The target was a YCII-related domain-containing protein from Bacillota.

Target sequence: MILYAAILKTIDPKKDAEILDVHKAYLQKYIDEGKIFAKGPFTDHSGGLVIYKVDSYEEAKKLAENDPAVLEKSRTLTLKEWRSNIE

Starting antibody Fv, numbered sequentially along each chain: VH: EVQLVQSGAEVKKPGSSVKVSCKASGGTFRMSGFSWVRQAPGQGLEWMGGIDLGLGTANYAQKFQGRVTITADESTSTAYMELSSLRSEDTAVYYCARLTLTYDKNGKLVPSWGQGTLVTVSS VL: NFMLTQPHSVSESPGKTVTISCTRSSGSTGRFVAYWYQQRPGSAPTTVIYRNNERMSGVPDRFSGSIDSSSNSASLTISGLKTEDEADYYCQSFDSSLSRYVFGGGTKLTVL

Co-folded model of the target and the binder:
């Protein structure tokens, strides 16, 4: 299936800490709605990965860019369309 | 502390429209969006629709499709619900809510409700 | 396209325990995430349980929520019933297939 990988790199650790709960709440909403397939931090503490399950790149881009961590520039965003082997 | 404050009660004639506002207070990021839920006298809660601020899309219950328009003004942190072609059965209390997300004392976001707006439709 | 079914009313004596069920209609296979709201007469609803079993701040610990995946149902349990618990209780979930919220019909709790 086609999924969308949002790679988040932390660039402002102080700001990131201030908004972490708001960021997690944003992600939890879309987990509950079935629009996030998986998420989690990288073990090297460089940031995190969010895998969106939505119908288009444009939908994934809207969701990823409106993440509080991206809007407040505590993290940078790289968004990739991913042809996964998951059925 | 996040609170939802709605506009005041309204009395409307059949065939007219009503627009109810819902202002979110608190200096937090735009998180999810707003839902509108109504309750007719003696009845249960009925979801009418909502707006997702992340996707920029509104979704409506089929019953209200074509009569309801839900919008948001991010600069004022205010959501709006407009219901047209009013009938007497539209007499209800209209609530705005942030369903499934809000903040608690542990930093978790949990649902919150506005105080409700009574809309009475009568001749 | 699912529905949530609750009993119309339940009653029990002060000090006892009541359980209010919320059953999701058959054919739904996605994750069941339930929220519970309390509404006293003349008042707006308030959240008591979020995401199945998390208690809202200020809600007494005699309120608890659970999910039973085998029966596709959620439950709100109130132990040590008090007369102040007399209210309407609603369950709510999200239908991801239609991108809409769904409420149960509500349950009137009477404390005799």
């Amino acid at each position: 299936m086609i999924l969308y990988a949002a790679i988040l790199k932390t660039i402002d650790p102080k700001k990131d800490a201030e908004i972490l709960d708001v960021h997690k709440a944003y992600l939890q909403k879309y987990i509950d709605e079935g629009k996030i397939f998986a998420k989690g931090p990288f073990t090297d503490h460089s940031g995190g990965l969010v895998i969106y399950k939505v119908d288009s790149y444009e939908e994934a881009k809207k969701l990823a860019e409106n993440d509080p961590a991206v809007l407040e520039k505590s993290r940078t965003l790289t968004l990739k369309e991913w042809r996964s082997n998951i059925e | 502390e996040v609170q939802l404050v709605q506009s005041g009660a309204e009395v409307k004639k059949p065939g007219s429209s009503v627009k109810v506002s819902c202002k979110a207070s608190g200096g937090t990021f735009r998180m999810s969006g707003f839902s509108w839920v109504r309750q007719a006298p003696g009845q249960g809660l009925e979801w009418m629709g909502g707006i997702d601020l992340g996707l920029g899309t509104a979704n409506y219950a089929q019953k209200f499709q074509g009569r309801v328009t839900i919008t948001a003004d991010e600069s004022t942190s205010t959501a709006y619900m407009e219901l047209s072609s009013l009938r007497s059965e539209d007499t209800a209390v209209y609530y705005c809510a942030r369903l499934t997300l809000t903040y608690d004392k542990n930093g978790k976001l949990v649902p919150s409700w506005g105080q409700g707006t009574l809309v009475t439709v009568s001749s | 396209n699912f529905m949530l079914t609750q009993p119309h009313s339940v009653s029990e004596s002060p000090g006892k325990t009541v359980t209010i069920s919320c059953t999701r209609s058959s054919g739904s296979t996605g994750r069941f995430v339930a929220y519970w709201y309390q509404q006293r007469p003349g008042s707006a609803p308030t959240t008591v349980i979020y995401r199945n079993n998390e208690r809202m701040s200020g809600v007494p610990d005699r309120f608890s929520g659970s999910i039973d995946s085998s029966s596709n149902s959620a439950s709100l349990t109130i132990s040590g019933l008090k007369t102040e618990d007399e209210a309407d209780y609603y369950c709510q979930s999200f239908d991801s297939s239609l991108s809409r919220y769904v409420f149960g019909g509500g349950t009137k709790l009477t404390v005799l």

All structures and binding outcomes here were predicted by computation, and none was measured.

## Mutant 1: heavy M31F and D52S

With heavy M31F and D52S, the antibody ranked far lower than the starting design, which remained the template. Heavy Met31 in CDR-H1 had rested against target Val22, Tyr26 and Pro68. Heavy Asp52 in CDR-H2 had formed a salt bridge with target Lys29 and a hydrogen bond to Tyr30. The mutant could not be placed reliably on the target, and the effects of the edits could not be separated.

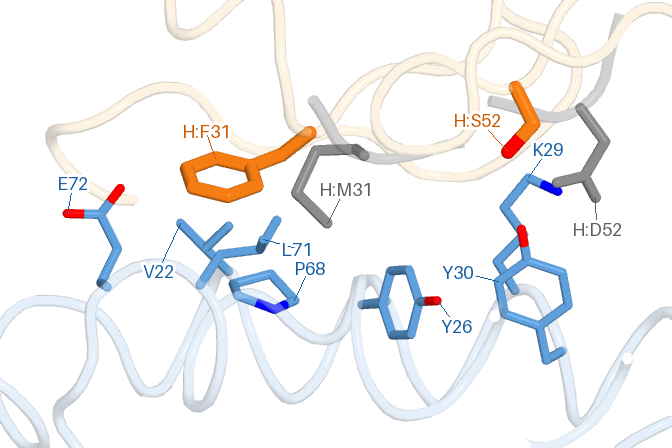
Heavy M31F and D52S with target Val22, Tyr26, Lys29, Tyr30 and Pro68, showing old side chains in gray, new ones in orange and target residues in blue. Each close-up shows one of several predicted models, with close polar atoms joined by dashes; only those that persist from model to model count as bonds in the text.

## Mutant 2: heavy D104G

Heavy D104G in CDR-H3 was computed to be favorable, and this mutant became the template. The aspartate had made no stable contact, and the glycine only grazed target Glu18. Elsewhere, heavy Met31 traded target Val22 for Leu71, and heavy Leu109 reached target Lys29. Light Arg31 met target Ile31, while it and light Tyr35 lost their polar bonds to target Asp32. Removing a negative charge near Glu18 may have helped, as may a resettling of the loop.

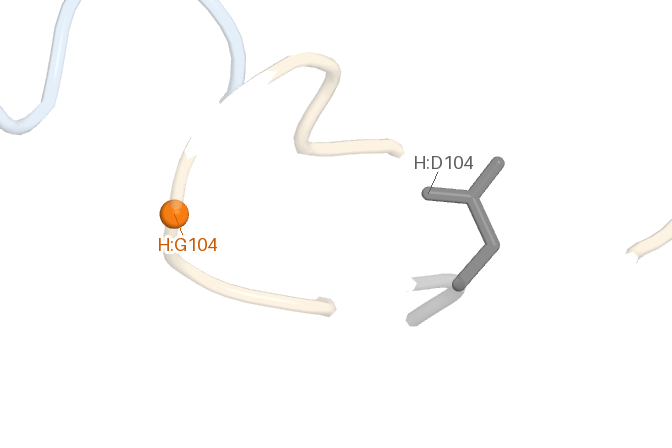
Heavy D104G, with the old binder laid onto the new pose and no target residue near enough to draw.

## Mutant 3: heavy L55Y and light R51L

Pairing heavy L55Y with light R51L left the antibody much less likely to bind, by the model. Heavy Leu55 in CDR-H2 had lain against target Lys35, Glu59 and Leu63. Light Arg51 in CDR-L2 had touched target Gln28 and formed a salt bridge with Asp32. No trustworthy pose emerged, so crowding by the tyrosine and loss of the charge pair were only possible explanations. Neither edit was kept.

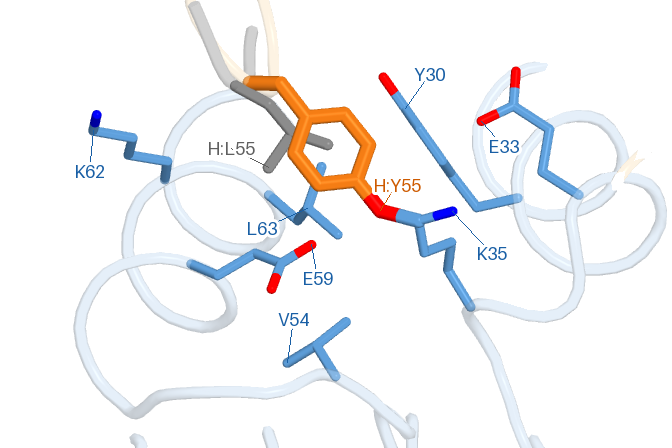
Heavy L55Y among target Tyr30, Glu33, Lys35, Glu59, Lys62 and Leu63.

## Mutant 4: heavy G54V

Heavy G54V in CDR-H2 was predicted to strengthen binding greatly and was carried forward. Glycine had offered only a backbone hydrogen bond to target Asn66, whereas valine packed against both Leu63 and Asn66. Heavy Leu109 also gained contact with target Ala25. The small branched side chain probably filled empty space and buried nonpolar surface on the target helix.

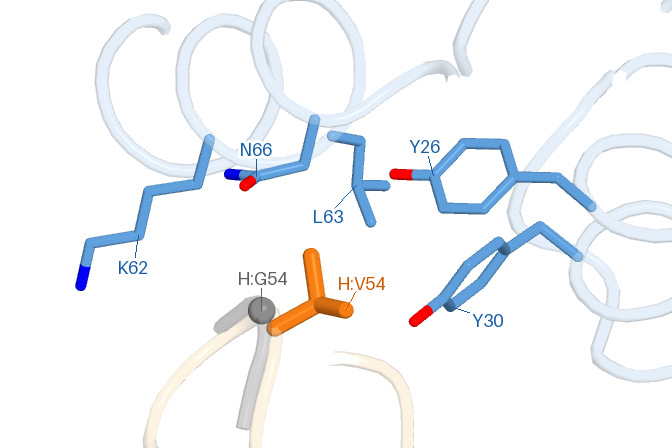
Heavy G54V with target Tyr26, Tyr30, Lys62, Leu63 and Asn66.

## Mutant 5: heavy L55T

The heavy L55T mutant ranked lower, so the template stood. Threonine kept the backbone hydrogen bond to target Lys62 and the contact with Leu63, but no longer reached Lys35 or Glu59. Heavy Leu99 also came away from target Lys29, although light Tyr101 gained a hydrogen bond to target Glu33. The shorter, more polar side chain seemed to cover this patch less well than leucine.

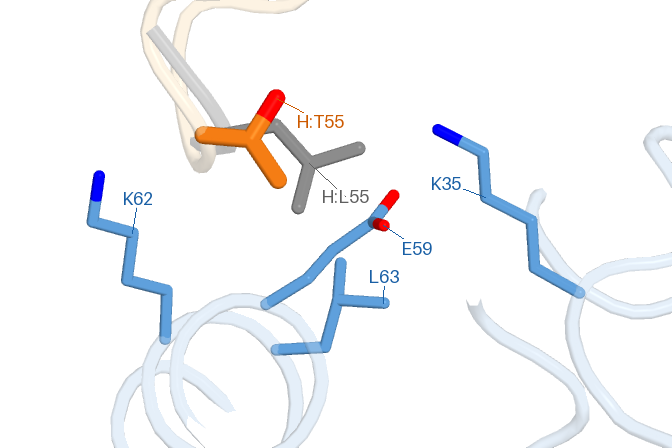
Heavy L55T beside target Lys35, Glu59, Lys62 and Leu63.

## Mutant 6: heavy D52Y and L99I

Together, heavy D52Y and L99I were computed to be highly unfavorable and were dropped. The antibody took a different pose, in which heavy Tyr52 leaned on target Lys29 and Asp32 and hydrogen-bonded to the latter. The aspartate's bonds to target Lys29 and Tyr30 were gone. In CDR-H3, heavy Leu99 had packed against target Lys29, but isoleucine merely brushed Asp32. The bulky ring may have forced the shift, though neither edit was tested alone.

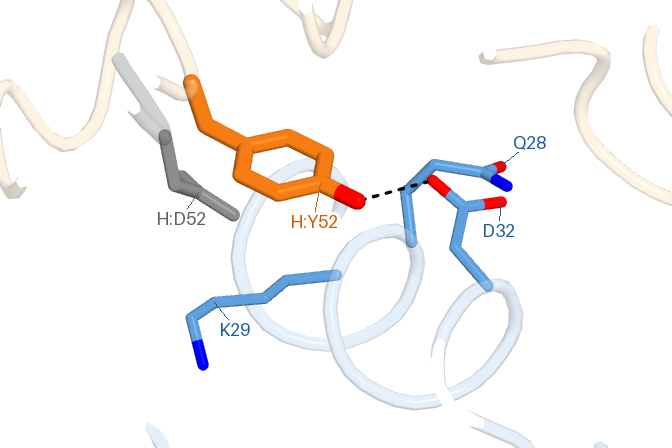
Heavy D52Y with target Gln28, Lys29 and Asp32, the old binder overlaid on the new pose.

## Mutant 7: heavy L55E

Heavy L55E was predicted to weaken binding sharply, and leucine stayed. Glutamate retained the contacts with target Lys35, Glu59, Lys62 and Leu63 and even added a salt bridge to Lys35. However, it brought a negative charge close to target Glu59, and heavy Leu99 lost target Lys29. Repulsion and the cost of partly burying a carboxylate probably outweighed the new charge pair.

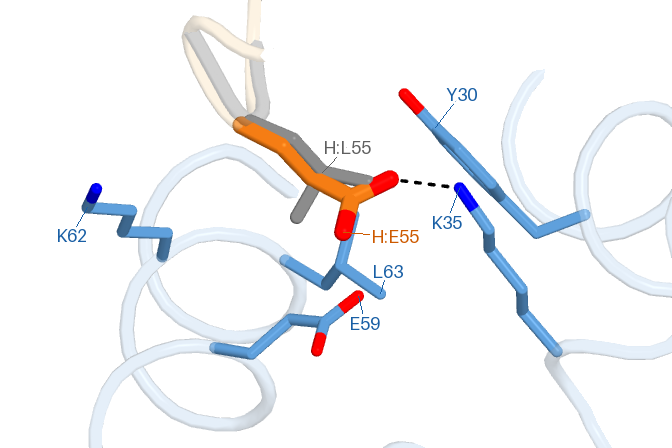
Heavy L55E among target Tyr30, Lys35, Glu59, Lys62 and Leu63.

## Mutant 8: heavy Y103P

By the model, heavy Y103P in CDR-H3 made binding less likely, and it was set aside. Tyrosine had spanned target Val22, Pro68 and Glu72, while proline made no lasting contact. Nearby heavy Leu101 lost target Val22, Ala25 and Tyr26, suggesting that proline also disturbed the loop. New packing between heavy Leu55 and target Lys62 did not compensate.

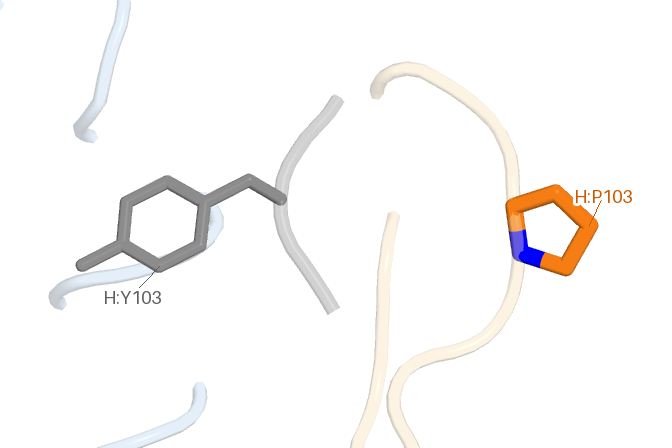
Heavy Y103P, with the old binder superimposed on the new pose and no target residue within drawing range.

## Mutant 9: heavy Y103L

Heavy Y103L ranked lower than the template and was not kept. Leucine held on to target Val22 but missed Pro68 and Glu72, and heavy Leu99 slipped off target Lys29. Hydrophobicity alone was apparently not enough, since bridging these target helices seemed to take the reach and flat face of a ring.

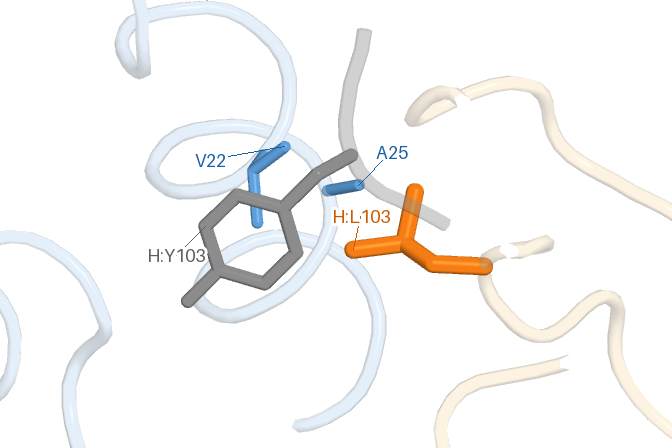
Heavy Y103L with target Val22 and Ala25, the old binder laid onto the new pose.

## Mutant 10: heavy Y103F

Heavy Y103F was computed to be about neutral, so the template kept tyrosine. Phenylalanine still lay against target Val22 and Pro68, losing only Glu72. Set beside the proline and leucine mutants, this suggested that the aromatic ring mattered more than its hydroxyl.

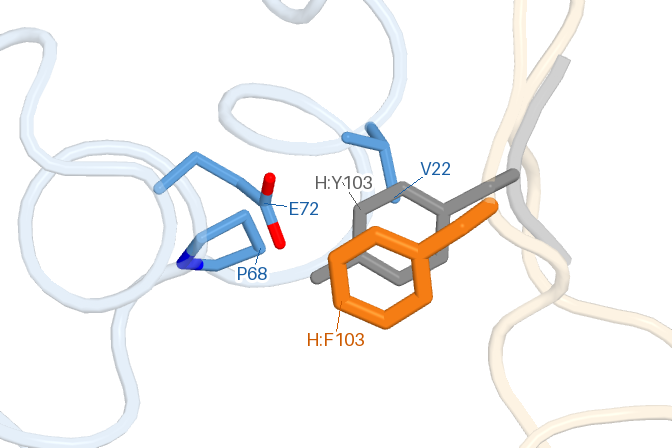
Heavy Y103F beside target Val22, Pro68 and Glu72.

## Mutant 11: heavy M31L and G33T

The mutant carrying heavy M31L and G33T, both in CDR-H1, ranked higher and became the template. Methionine had by then been touching target Tyr26 and Asn66, and leucine touched Asn66 and Leu71. Threonine hydrogen-bonded to target Lys29 where glycine had lacked a stable partner, and heavy Tyr103 picked up target Ile19. A hydroxyl suits a lysine's amino group, but the gain could not be assigned to either edit alone.

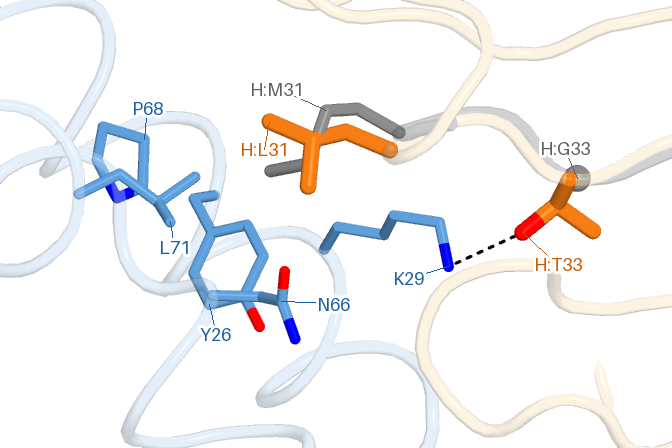
Heavy M31L and G33T with target Tyr26, Lys29, Asn66, Pro68 and Leu71.

## Mutant 12: heavy D52I

Predicted binding weakened greatly with heavy D52I, which was discarded. Isoleucine only skimmed target Tyr30, Glu33 and Lys35, and could form neither the salt bridge to Lys29 nor the hydrogen bond to Tyr30. Heavy Leu31 lost its packing, and heavy Leu55 its backbone bond. New contacts from heavy Thr33 to target Glu33 and from heavy Val54 to target Lys62 did not offset this. As a lone edit, it implied that the aspartate's polar bonds were worth more than any repulsion from nearby target Glu33.

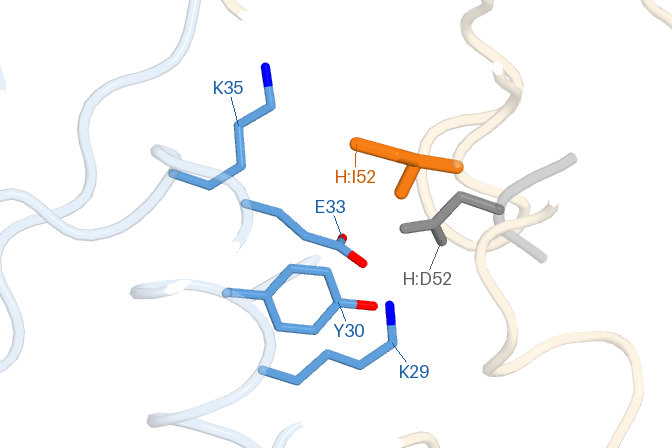
Heavy D52I among target Lys29, Tyr30, Glu33 and Lys35.

## Mutant 13: heavy G104A and L109V

Heavy G104A with L109V ranked about level with the template, which was retained. Alanine lost the glycine's faint touch on target Glu18, and valine kept target Ala25 but gave up Lys29. Light Ser99 gained a hydrogen bond to target Lys35. Both CDR-H3 positions appeared to tolerate conservative edits, unless opposing effects cancelled.

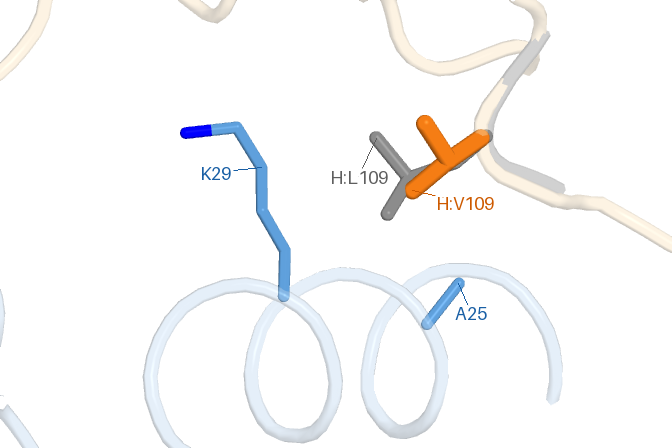
Heavy L109V beside target Ala25 and Lys29.

## Mutant 14: light F94Y

Light F94Y in CDR-L3 left predicted binding essentially unchanged and was not adopted. Either ring rested against target Glu33, and the added hydroxyl found no hydrogen-bond partner on the target.

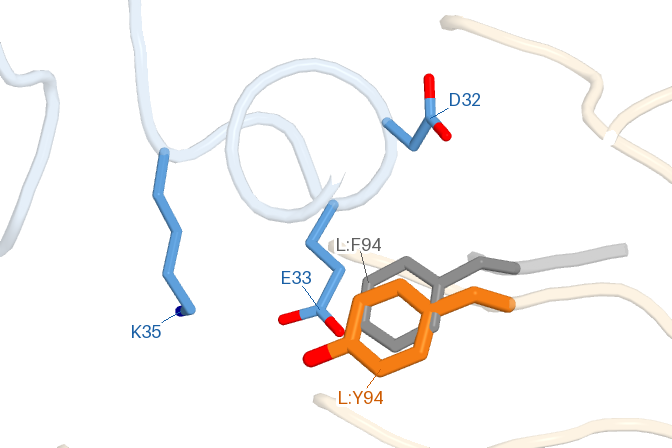
Light F94Y with target Asp32, Glu33 and Lys35.

## Mutant 15: light R31K and Y101R

With light R31K and Y101R, the antibody was about as likely to bind, by the model, and the template stood. In CDR-L1, lysine lost the arginine's packing against target Ile31 and its salt bridge to Asp32, which had re-formed in the template. In CDR-L3, arginine just grazed target Glu33, as tyrosine had. Light Phe94, Ser96 and Ser99 gained contacts with target Asp32, Gly34 and Lys35, respectively. Either these made up the loss or light Arg31 had contributed little.

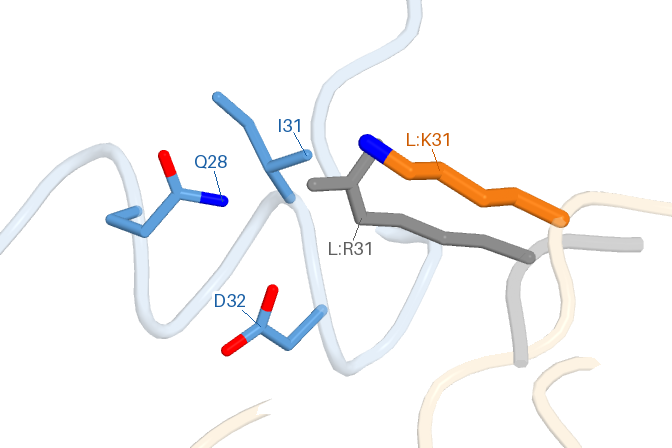
Light R31K with target Gln28, Ile31 and Asp32.

## Mutant 16: heavy T102D and Y103F

The CDR-H3 edits heavy T102D and Y103F were computed to be roughly neutral, and neither was carried forward. Aspartate, like threonine, hardly reached target Val22. Phenylalanine covered target Val22, Pro68 and Glu72 but not Ile19, and heavy Leu101 lost target Ala25. Again, keeping the ring seemed sufficient.

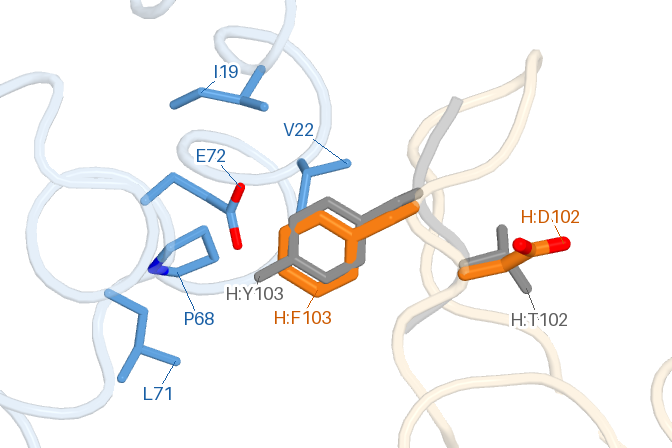
Heavy T102D and Y103F with target Ile19, Val22, Pro68, Leu71 and Glu72.

## Mutant 17: heavy D52L and G107Y

Combining heavy D52L and G107Y gave a mutant that ranked far lower and was dropped. Leucine touched target Lys35 in place of the aspartate's bonds to Lys29 and Tyr30. In CDR-H3, tyrosine packed against target Asp21 and Val22, which glycine had only skimmed. Heavy Arg30 and Leu31 both lost target Asn66, and the latter also lost Leu71. Given the D52I result, removal of the aspartate was the likelier cause, while the effect of G107Y remained unknown.

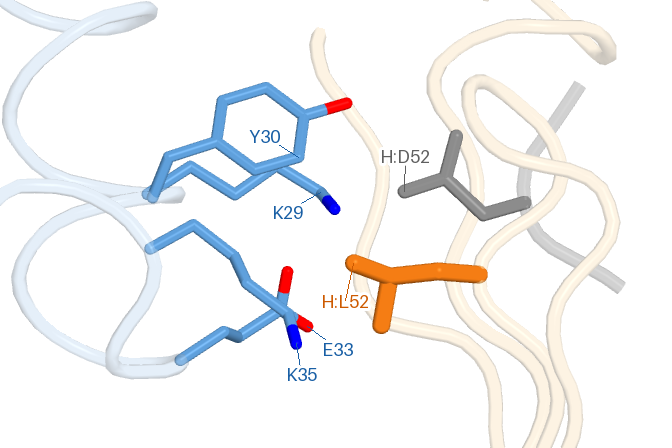
Heavy D52L among target Lys29, Tyr30, Glu33 and Lys35.

## Mutant 18: light S96N

Light S96N in CDR-L3 ranked about the same, leaving the template in place. Serine had lightly touched target Glu33 and Gly34, and asparagine settled more fully against Glu33. That extra contact apparently added little.

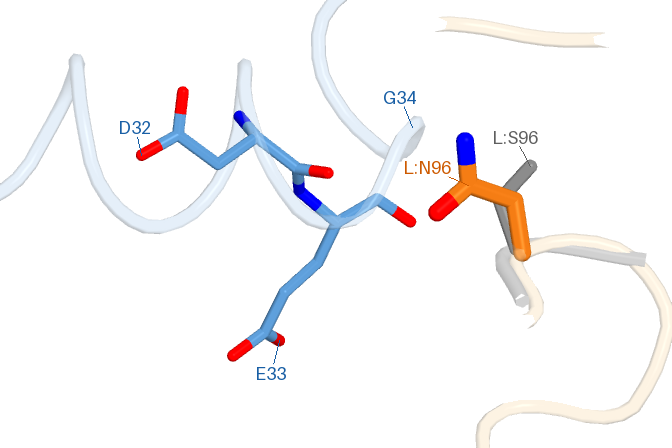
Light S96N beside target Asp32, Glu33 and Gly34.

## The final design

Mutant 11 was the best overall and ranked far higher than the start. It carried heavy M31L, G33T, G54V and D104G with an unchanged light chain, and its interface was predicted with confidence.

Final sequence: VH: EVQLVQSGAEVKKPGSSVKVSCKASGGTFRLSTFSWVRQAPGQGLEWMGGIDLVLGTANYAQKFQGRVTITADESTSTAYMELSSLRSEDTAVYYCARLTLTYGKNGKLVPSWGQGTLVTVSS VL: NFMLTQPHSVSESPGKTVTISCTRSSGSTGRFVAYWYQQRPGSAPTTVIYRNNERMSGVPDRFSGSIDSSSNSASLTISGLKTEDEADYYCQSFDSSLSRYVFGGGTKLTVL

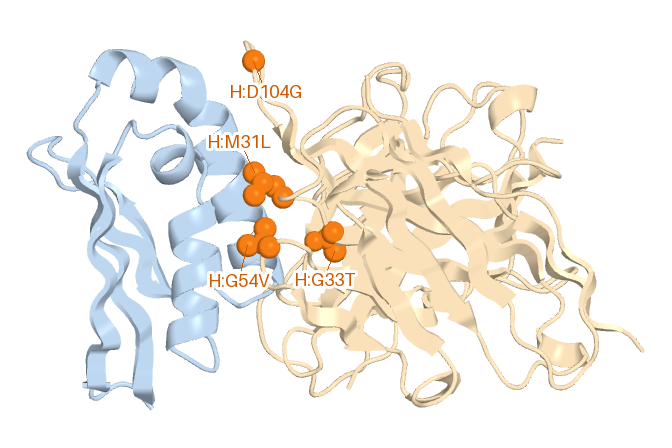
The whole final complex, with the target in pale blue, the binder in pale orange and side chains that differ from the start as orange spheres.

## What the predictions favored

The predictions favored an interface carried mainly by heavy CDR-H2 and CDR-H3. Heavy position 52 called for aspartate, bonded to target Lys29 and Tyr30. Beside it, compact nonpolar side chains did best: valine at heavy 54 against target Leu63 and Asn66, and leucine at heavy 55 across target Lys35, Glu59 and Leu63. Heavy 103 needed an aromatic ring, either tyrosine or phenylalanine, over target Val22 and Pro68. A small, uncharged residue suited heavy 104, and heavy Leu31 and Thr33 were favored as a pair.

Heavy Leu99, Leu101 and Leu109 added nonpolar cover along the target helix from Val22 to Lys29. The light chain met target Gln28 and Ile31 through Glu33, and tolerated edits at its positions 31, 94, 96 and 101. Light Arg51, paired with target Asp32, was never tested alone, so its importance stayed open.

The predictions argued against replacing heavy Asp52, putting a short polar or acidic residue at heavy 55, removing the ring at heavy 103, or leaving aspartate at heavy 104. Where the target set opposite charges side by side, as with Lys35 and Glu59, they favored neutral packing over a salt bridge that brought a like charge close.